# Editing a minibinder against a Clostridium MarR family regulator

The target is a DNA-binding MarR family transcriptional regulator from Clostridium.

Target sequence: MDCYQHIGKYIGEIHRSSYMYFGKRFSIFGIGAGQYLFLLNLYENDGITQEELTKKVRLDKATTARAIKKLEDEGYVRRIKKESDKRAYRLELTEKAEQIKDDVYSIMNEWESKIRMCFTDEESQELMNLLNKLSKSSLINKEDIHE

Starting binder sequence: MSPEELRRQMSEKEREFEEAGERLLRVAADPGKDPEEADARLYQLAEELAEIYRAAAEKPELREEADRRRSELAKLLSRVLDGAERNLAEQAAQ

Computed backbone of the complex, before any changes:
């Protein structure tokens, strides 16, 4: 028995499993473990700024910039400068990104299916509620370390 | 590189990938073998194919073909990895 029956141990184990799962399956698209989350957020928020994306993914600016640069180099994202906002680039999905969208979501949905196979529908819903509550806790998730 | 050469590279590397996938499935089904090397080989080939598909997609005459091949290989990769996981789980149950 672990000296501690800590929720954090299980979260870490599941995260590492998902990291390996997605890293292997997304590799054919040139997308690594550091990039696929950003691409998913852009599918839901095409045209947002890099600053807005940084806030949505809860990572620092440097990490976001590196991920976006990689997605740009792979041809999935381009930066668009708006005349009305000289200080900000908006991030636009390319046709290449749209072409793989169904494959990306299929991989994501299969992982969700694997998780749900461990539970009844009622258990799945409660797990989602509890994880959502934890995810929104300010005690764990400092909002933005760059203010 | 010419479209002909890129198409040849795609076909050759896809064959290696398919062979590596079959090997991973066989190794994962054999309780006397460790699938780690076979898994790493398949991952290496997936990364190499990603670069070939990227190069092919930069050629207008190959873009749709490269996109189609990549999508089909992604489905194959998922099937192989799921199958290897099932084979390993069956070993643990015996």
């Amino acid at each position: 028995m672990d000296c501690y029956q800590h929720i954090g141990k299980y979260i870490g184990e599941i995260h590492r499993s998902s990291y390996m799962y997605f890293g292997k399956r997304f590799s054919i698209f040139g997308i690594g473990a550091g990039q696929y989350l950003f691409l998913l957020n852009l599918y839901e928020n095409d045209g947002i700024t890099q600053e807005e994306l940084t806030k949505k993914v809860r990572l620092d600016k440097a990490t976001t910039a590196r991920a976006i640069k990689k997605l740009e180099d792979e041809g999935y994202v381009r930066r668009i400068k708006k005349e009305s906002d000289k200080r900000a680039y908006r991030l636009e999905l390319t046709e290449k990104a749209e072409q793989i969208k169904d494959d990306v979501y299929s991989i994501m949905n299969e992982w969700e299916s694997k998780i749900r196979m461990c539970f009844t529908d009622e258990e799945s819903q409660e797990l989602m509620n509890l994880l959502n509550k934890l995810s929104k806790s300010s005690l764990i998730n400092k909002e933005d370390i760059h203010e | 590189m010419s479209p002909e050469e890129l198409r040849r590279q795609m076909s050759e590397k896809e064959r290696e990938f398919e062979e590596a996938g079959e090997r991973l499935l066989r190794v994962a089904a054999d309780p006397g073998k460790d699938p780690e090397e076979a898994d790493a080989r398949l991952y290496q080939l997936a990364e190499e194919l990603a670069e070939i598909y990227r190069a092919a997609a930069e050629k207008p005459e190959l873009r749709e073909e490269a996109d189609r091949r990549r999508s089909e290989l992604a489905k194959l990769l998922s099937r192989v990895l799921d199958g290897a996981e099932r084979n390993l789980a069956e070993q643990a149950a015996q």

Nothing here has been measured at the bench: all structures and effects on binding are computed predictions.

## The binder's second and third helices

The first candidate makes two edits in the binder's second helix, R54K and A57F, and with both introduced, predicted affinity rises. Binder Arg54 only grazes target Glu74 and Lys96, whereas the lysine that replaces it forms a salt bridge with Glu74. Binder Ala57 has no lasting contact, but the much larger phenylalanine reaches target Lys96 and Gln99, whose side chains offer a ring some nonpolar surface below their polar tips. Either the charge pair or the added packing could explain the gain. Both edits are carried forward.

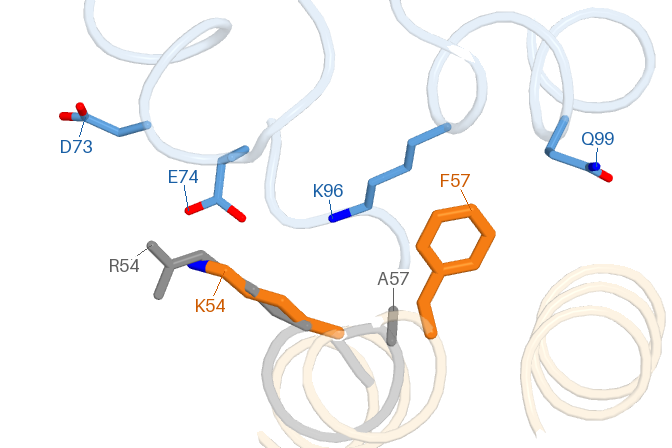
R54K and A57F near target Asp73, Glu74, Lys96 and Gln99, with old side chains in gray, new ones in orange and target residues in blue. Here and below, any dashes link polar atoms that lie close in one sampled model; the text counts only contacts that most of the models share.

Next comes Y43I, earlier in the same helix, and the computed result is a large gain over the best design so far. Binder Tyr43 lies against target Lys24 and Ser27. Isoleucine keeps only the Lys24 contact, but one turn along the helix, binder Ala46 now meets target Ile28. A plausible reading is that the compact side chain lets the helix settle against the target more comfortably than the long aromatic one does. An edit can therefore give up a contact of its own and still improve the overall fit. Ile43 is kept.

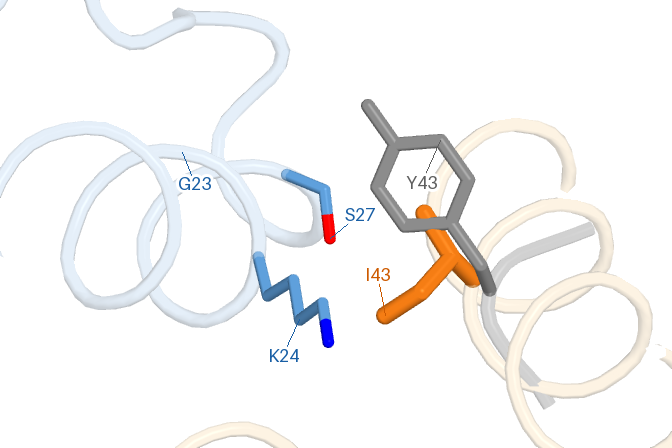
Y43I beside target Gly23, Lys24 and Ser27.

The R70Q candidate, edited in the third helix, is predicted to gain affinity. Binder Arg70 rests on target Phe29, but it also brings a positive charge close to target Lys96. Glutamine preserves the Phe29 contact, carries no charge and adds a hydrogen bond to the backbone of target Ile28. Relief from repulsion and the new bond probably both help. The best design so far now carries Y43I, R54K, A57F and R70Q.

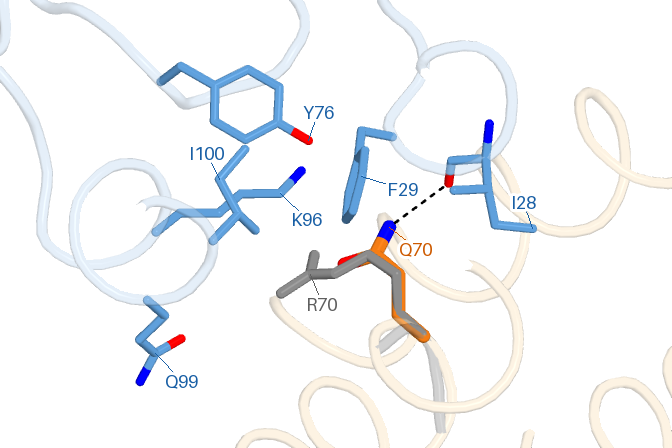
R70Q among target Ile28, Phe29, Tyr76, Lys96, Gln99 and Ile100.

## Along target Lys24 and Arg25

If K54W and L77Y are built into this design, the target is expected to find it a far looser partner. Binder Lys54 lies against target Glu74, pairs with its charge and hydrogen-bonds to the backbone of target Asp73. Binder Leu77, in the third helix, leans on target Arg25. The candidate cannot be placed reliably on the target, so there are no new contacts to read. Tryptophan cannot make the salt bridge, and either ring might crowd the interface, but the blame cannot be divided between them. Neither edit is kept.

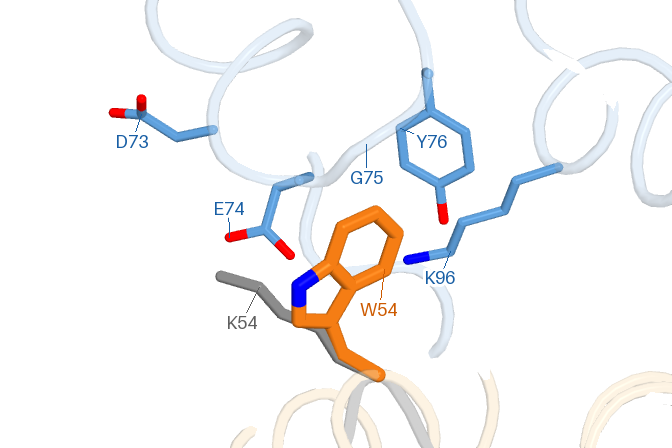
K54W, overlaid on the earlier design's pose, with target Asp73, Glu74, Gly75, Tyr76 and Lys96.

If the binder takes on L77W alone, its modelled engagement with the target is severely impaired. Where leucine contacts target Arg25, tryptophan contacts target Lys24 instead, and binder Ala46 loses touch with target Ile28. Because Ala46 belongs to the neighbouring helix, the bulky indole seems to disturb how the whole binder sits. This also makes it plausible that tyrosine at position 77 contributes to the previous loss. Leu77 stays.

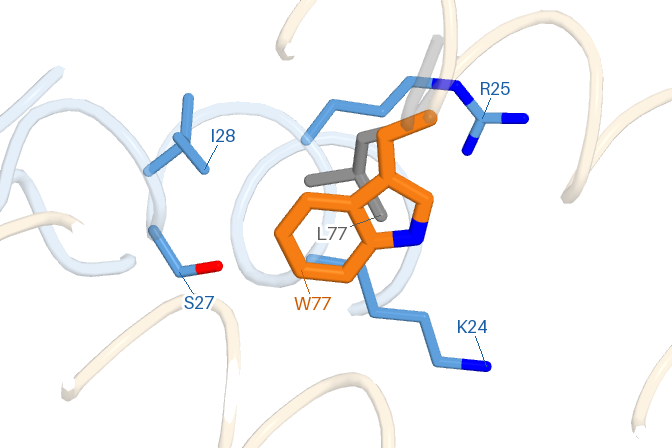
L77W with target Lys24, Arg25, Ser27 and Ile28.

The candidate combining Q70R and L81F is predicted to bind less tightly than the best design so far. Restoring binder Arg70 removes the hydrogen bond to the target Ile28 backbone and puts a positive charge back near target Lys96. At binder position 81, phenylalanine touches target Lys24 and Arg25, just as leucine does. Arginine already ranks below glutamine at position 70, so the reversal may account for the loss, leaving the effect of L81F unknown. The pair is set aside.

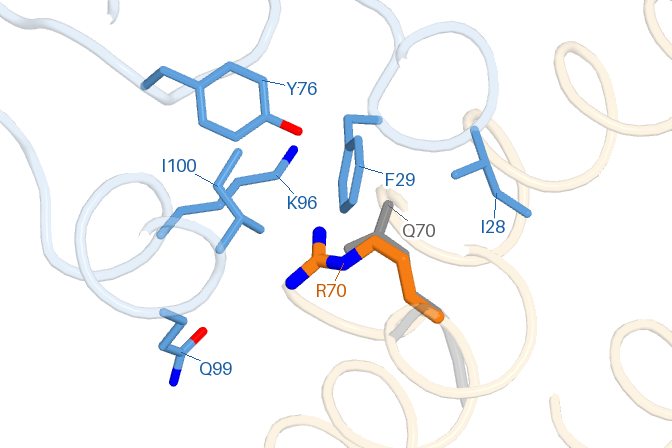
Q70R with target Ile28, Phe29, Tyr76, Lys96, Gln99 and Ile100.

## Target Asp103, Glu74 and Gln99, and the binder's tail

With S71Q introduced in the third helix, computed affinity falls. Binder Ser71 makes a hydrogen bond to target Asp103. The longer glutamine lies against that aspartate and bonds to the backbone of target Gln99 instead. Hydrogen bonds are not interchangeable: a short hydroxyl side chain may be well spaced for this aspartate, while glutamine has more flexibility to give up when it is held in place. Ser71 is retained.

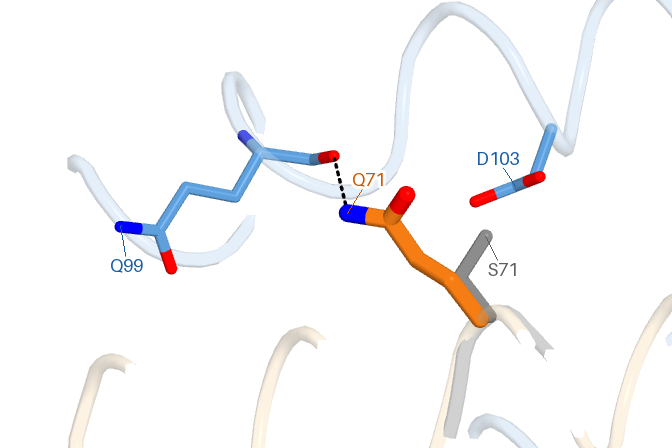
S71Q next to target Gln99 and Asp103.

For Y53V with K54V, adjacent edits in the second helix, the predicted result is a large loss of binding. Binder Tyr53 is among the side chains surrounding target Ile28, and binder Lys54 engages target Asp73 and Glu74. No trustworthy bound arrangement emerges for the candidate, so the explanation rests on chemistry. Valine is short, uncharged and branched close to the backbone, which makes it an unlikely substitute for either residue and only a modest helix former. The two effects cannot be separated, and both edits are dropped.

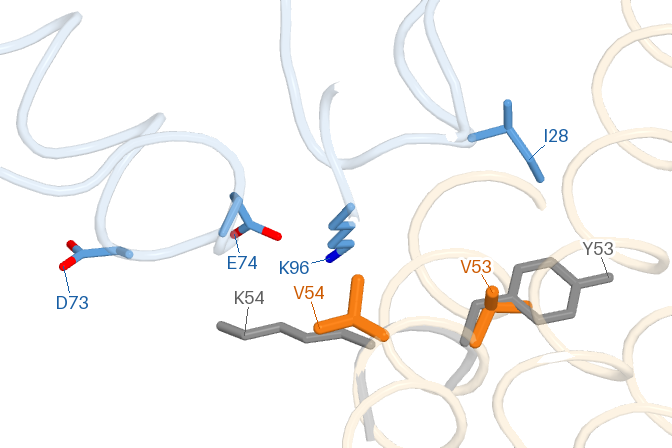
Y53V and K54V, overlaid on the earlier design's pose, with target Ile28, Asp73, Glu74 and Lys96.

The Q91R candidate is expected to keep about the affinity of the best design so far. Position 91 lies near the binder's C-terminus, where neither glutamine nor arginine makes a persistent contact with the target. Elsewhere, binder Ala50 picks up a contact with target Phe29, with no evident benefit. The added charge is probably too remote to matter, and the edit is not carried forward.

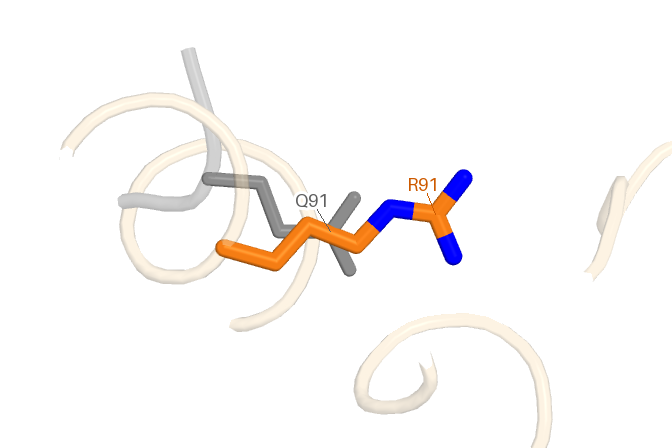
Q91R, with no target residue near enough to be drawn.

Given F57A and D67S together, the binder is predicted to be an essentially unchanged partner for the target. Returning binder position 57 to alanine removes its contacts with target Lys96 and Gln99. In the third helix, binder Asp67 sits against Gln99, which serine only brushes. This patch of packing therefore appears to contribute little. That hints that R54K matters more in the first candidate, although D67S could be masking a cost of losing the ring. Phe57 and Asp67 remain.

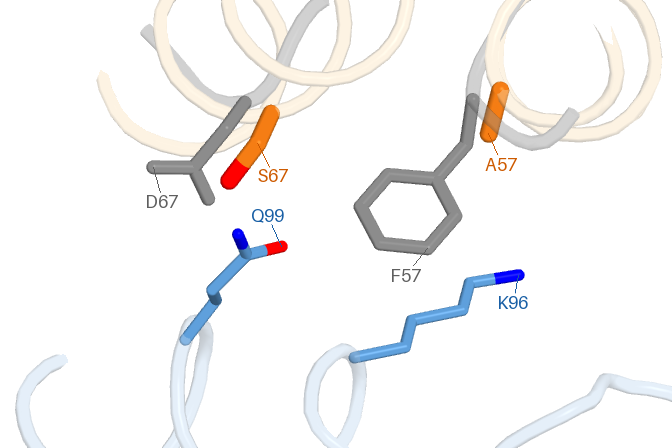
F57A and D67S facing target Lys96 and Gln99.

## The target stretch from Lys24 to Phe29

If the binder takes on L81Q, its computed hold on the target weakens. Glutamine still touches target Lys24 and Arg25, and binder Ala50 even gains a contact with target Phe29, so the contacts alone do not explain the loss. Lysine and arginine have long hydrocarbon stems, and leucine may simply cover these better than a polar amide can. Leu81 stays.

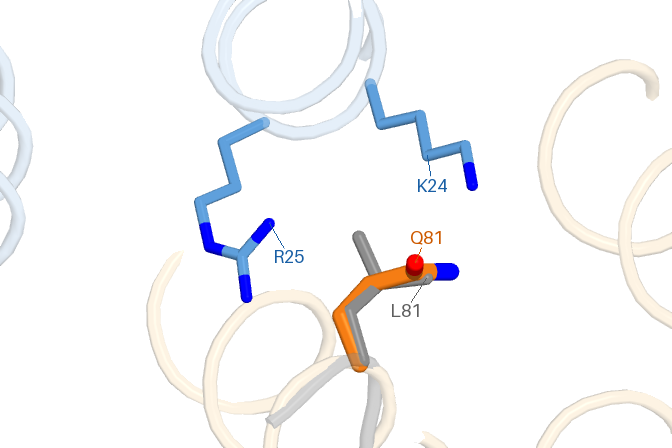
L81Q against target Lys24 and Arg25.

The A50D candidate, edited in the second helix, is modelled as binding far more weakly than the best design so far. Binder Ala50 sits directly against target Ile28, together with binder Ala46, Leu49, Tyr53 and Leu73. With aspartate there, the prediction settles on no dependable complex. The likely difficulty is that a larger, charged group must shed its water to enter a snug nonpolar site, where nothing repays that cost. The edit is discarded.

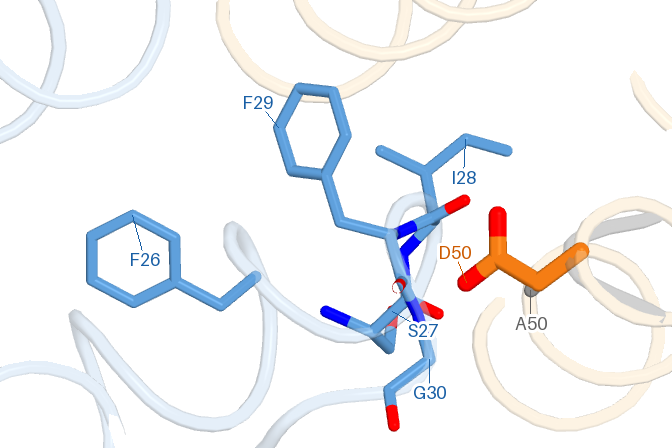
A50D, overlaid on the earlier design's pose, with target Phe26, Ser27, Ile28, Phe29 and Gly30.

With E47T and L81Q introduced together, predicted affinity drops. Binder position 47, in the second helix, only skims target Ser27 as either glutamate or threonine. Binder Gln81 here keeps the leucine's contact with target Arg25 but loses the one with target Lys24. Since L81Q is unfavorable by itself, it is the likelier cause, and E47T evidently does not rescue it. Neither is adopted.

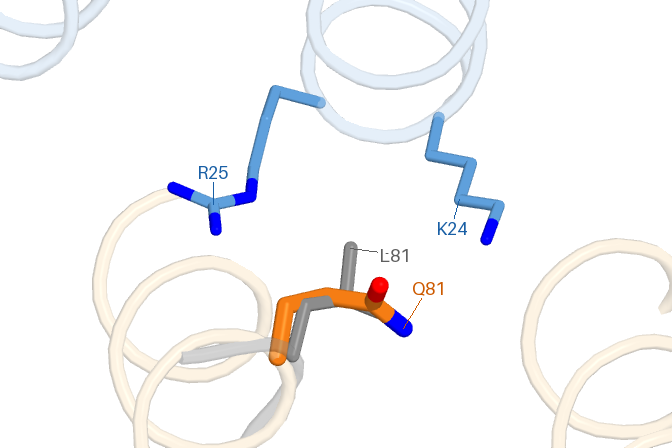
L81Q, from the candidate that also carries E47T, with target Lys24 and Arg25.

For Q70R paired with L81Y, the computed result is a large loss relative to the best design so far. Binder Arg70 again gives up the backbone hydrogen bond and sits near the like charge of target Lys96. Binder Tyr81 touches target Lys24 but no longer Arg25, and binder Leu49 comes away from target Ile28. The loss is greater than when Q70R accompanies L81F, which suggests that tyrosine's extra hydroxyl is hard to accommodate, at least alongside Arg70. Gln70 and Leu81 are retained.

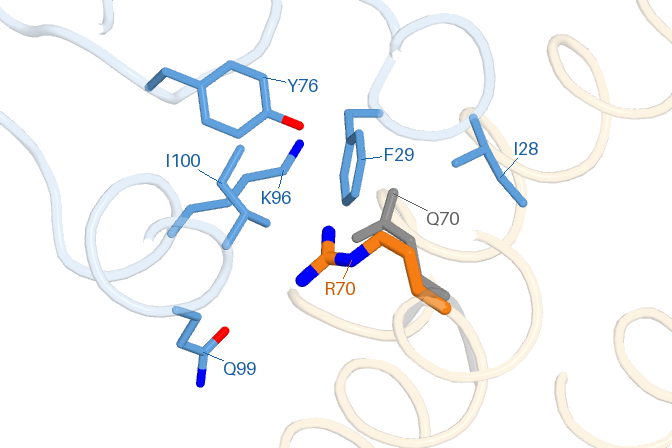
Q70R, from the candidate that also carries L81Y, with target Ile28, Phe29, Tyr76, Lys96, Gln99 and Ile100.

The candidate with I43V and E51K, both in the second helix, is predicted to roughly match the best design so far in affinity. Valine keeps the isoleucine's contact with target Lys24. Replacing binder Glu51 removes a negative charge near target Glu74, but the new lysine finds no stable partner, and binder Lys54 loses its salt bridge to that glutamate. The benefit and the cost may cancel, or both may be small. The edits are not carried forward.

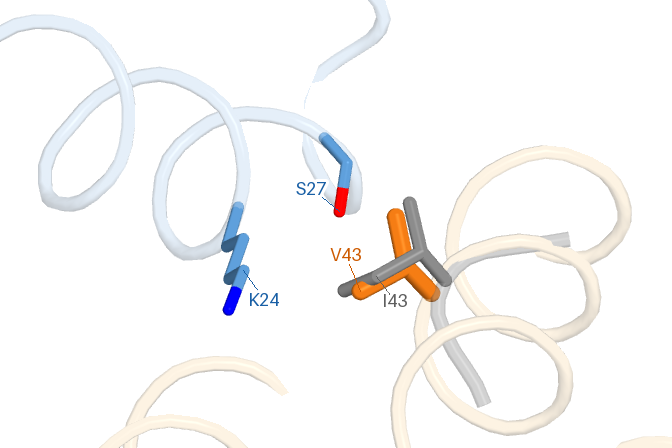
I43V near target Lys24 and Ser27.

## The whole interface

The best design overall is the third candidate, carrying Y43I, R54K, A57F and R70Q. Its predicted binding is far better than that of the starting design, and its interface is modelled with confidence.

Final sequence: MSPEELRRQMSEKEREFEEAGERLLRVAADPGKDPEEADARLIQLAEELAEIYKAAFEKPELREEADRRQSELAKLLSRVLDGAERNLAEQAAQ

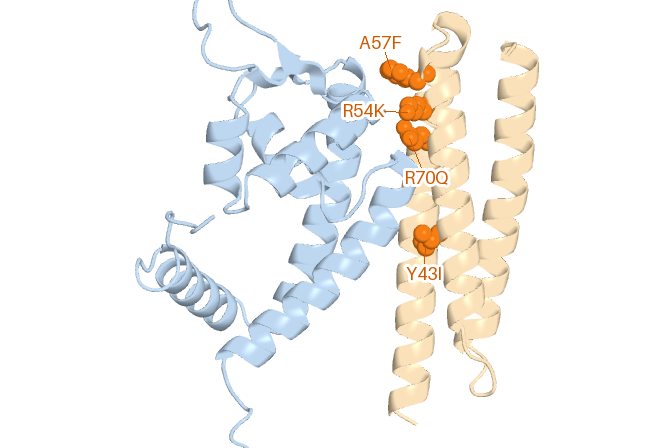
The final complex, with the target in pale blue, the binder in pale orange and the side chains that differ from the start as orange spheres.

The predictions favor a binder that fits closely around target Ile28 and Phe29. Binder Ala46, Leu49, Ala50, Tyr53, Leu73 and Ala74 supply that largely nonpolar surface, with a small, uncharged residue preferred at position 50. Along target Lys24 and Arg25, aliphatic side chains fare best: isoleucine, or perhaps valine, at binder position 43, and leucine at 77 and 81.

Around this core, the favored polar residues match their partners in length and charge. Binder Gln70 bonds to the target Ile28 backbone, binder Ser71 to target Asp103, and binder Lys54 to target Asp73 and Glu74. Salt bridges also link binder Asp39 to target Lys24, binder Lys75 to target Asp103, and binder Asp82 and Glu85 to target Arg25 and Lys114, although no candidate tests them. Binder positions 57, 67 and 91 appear more tolerant.

In the binder, the predictions argue against aspartate at 50, arginine at 70, glutamine at 71 or 81, and replacing Tyr53 and Lys54 together with valine. They also disfavor bulky rings where compact side chains fit: tyrosine at 43, tryptophan at 77 and probably tyrosine at 81.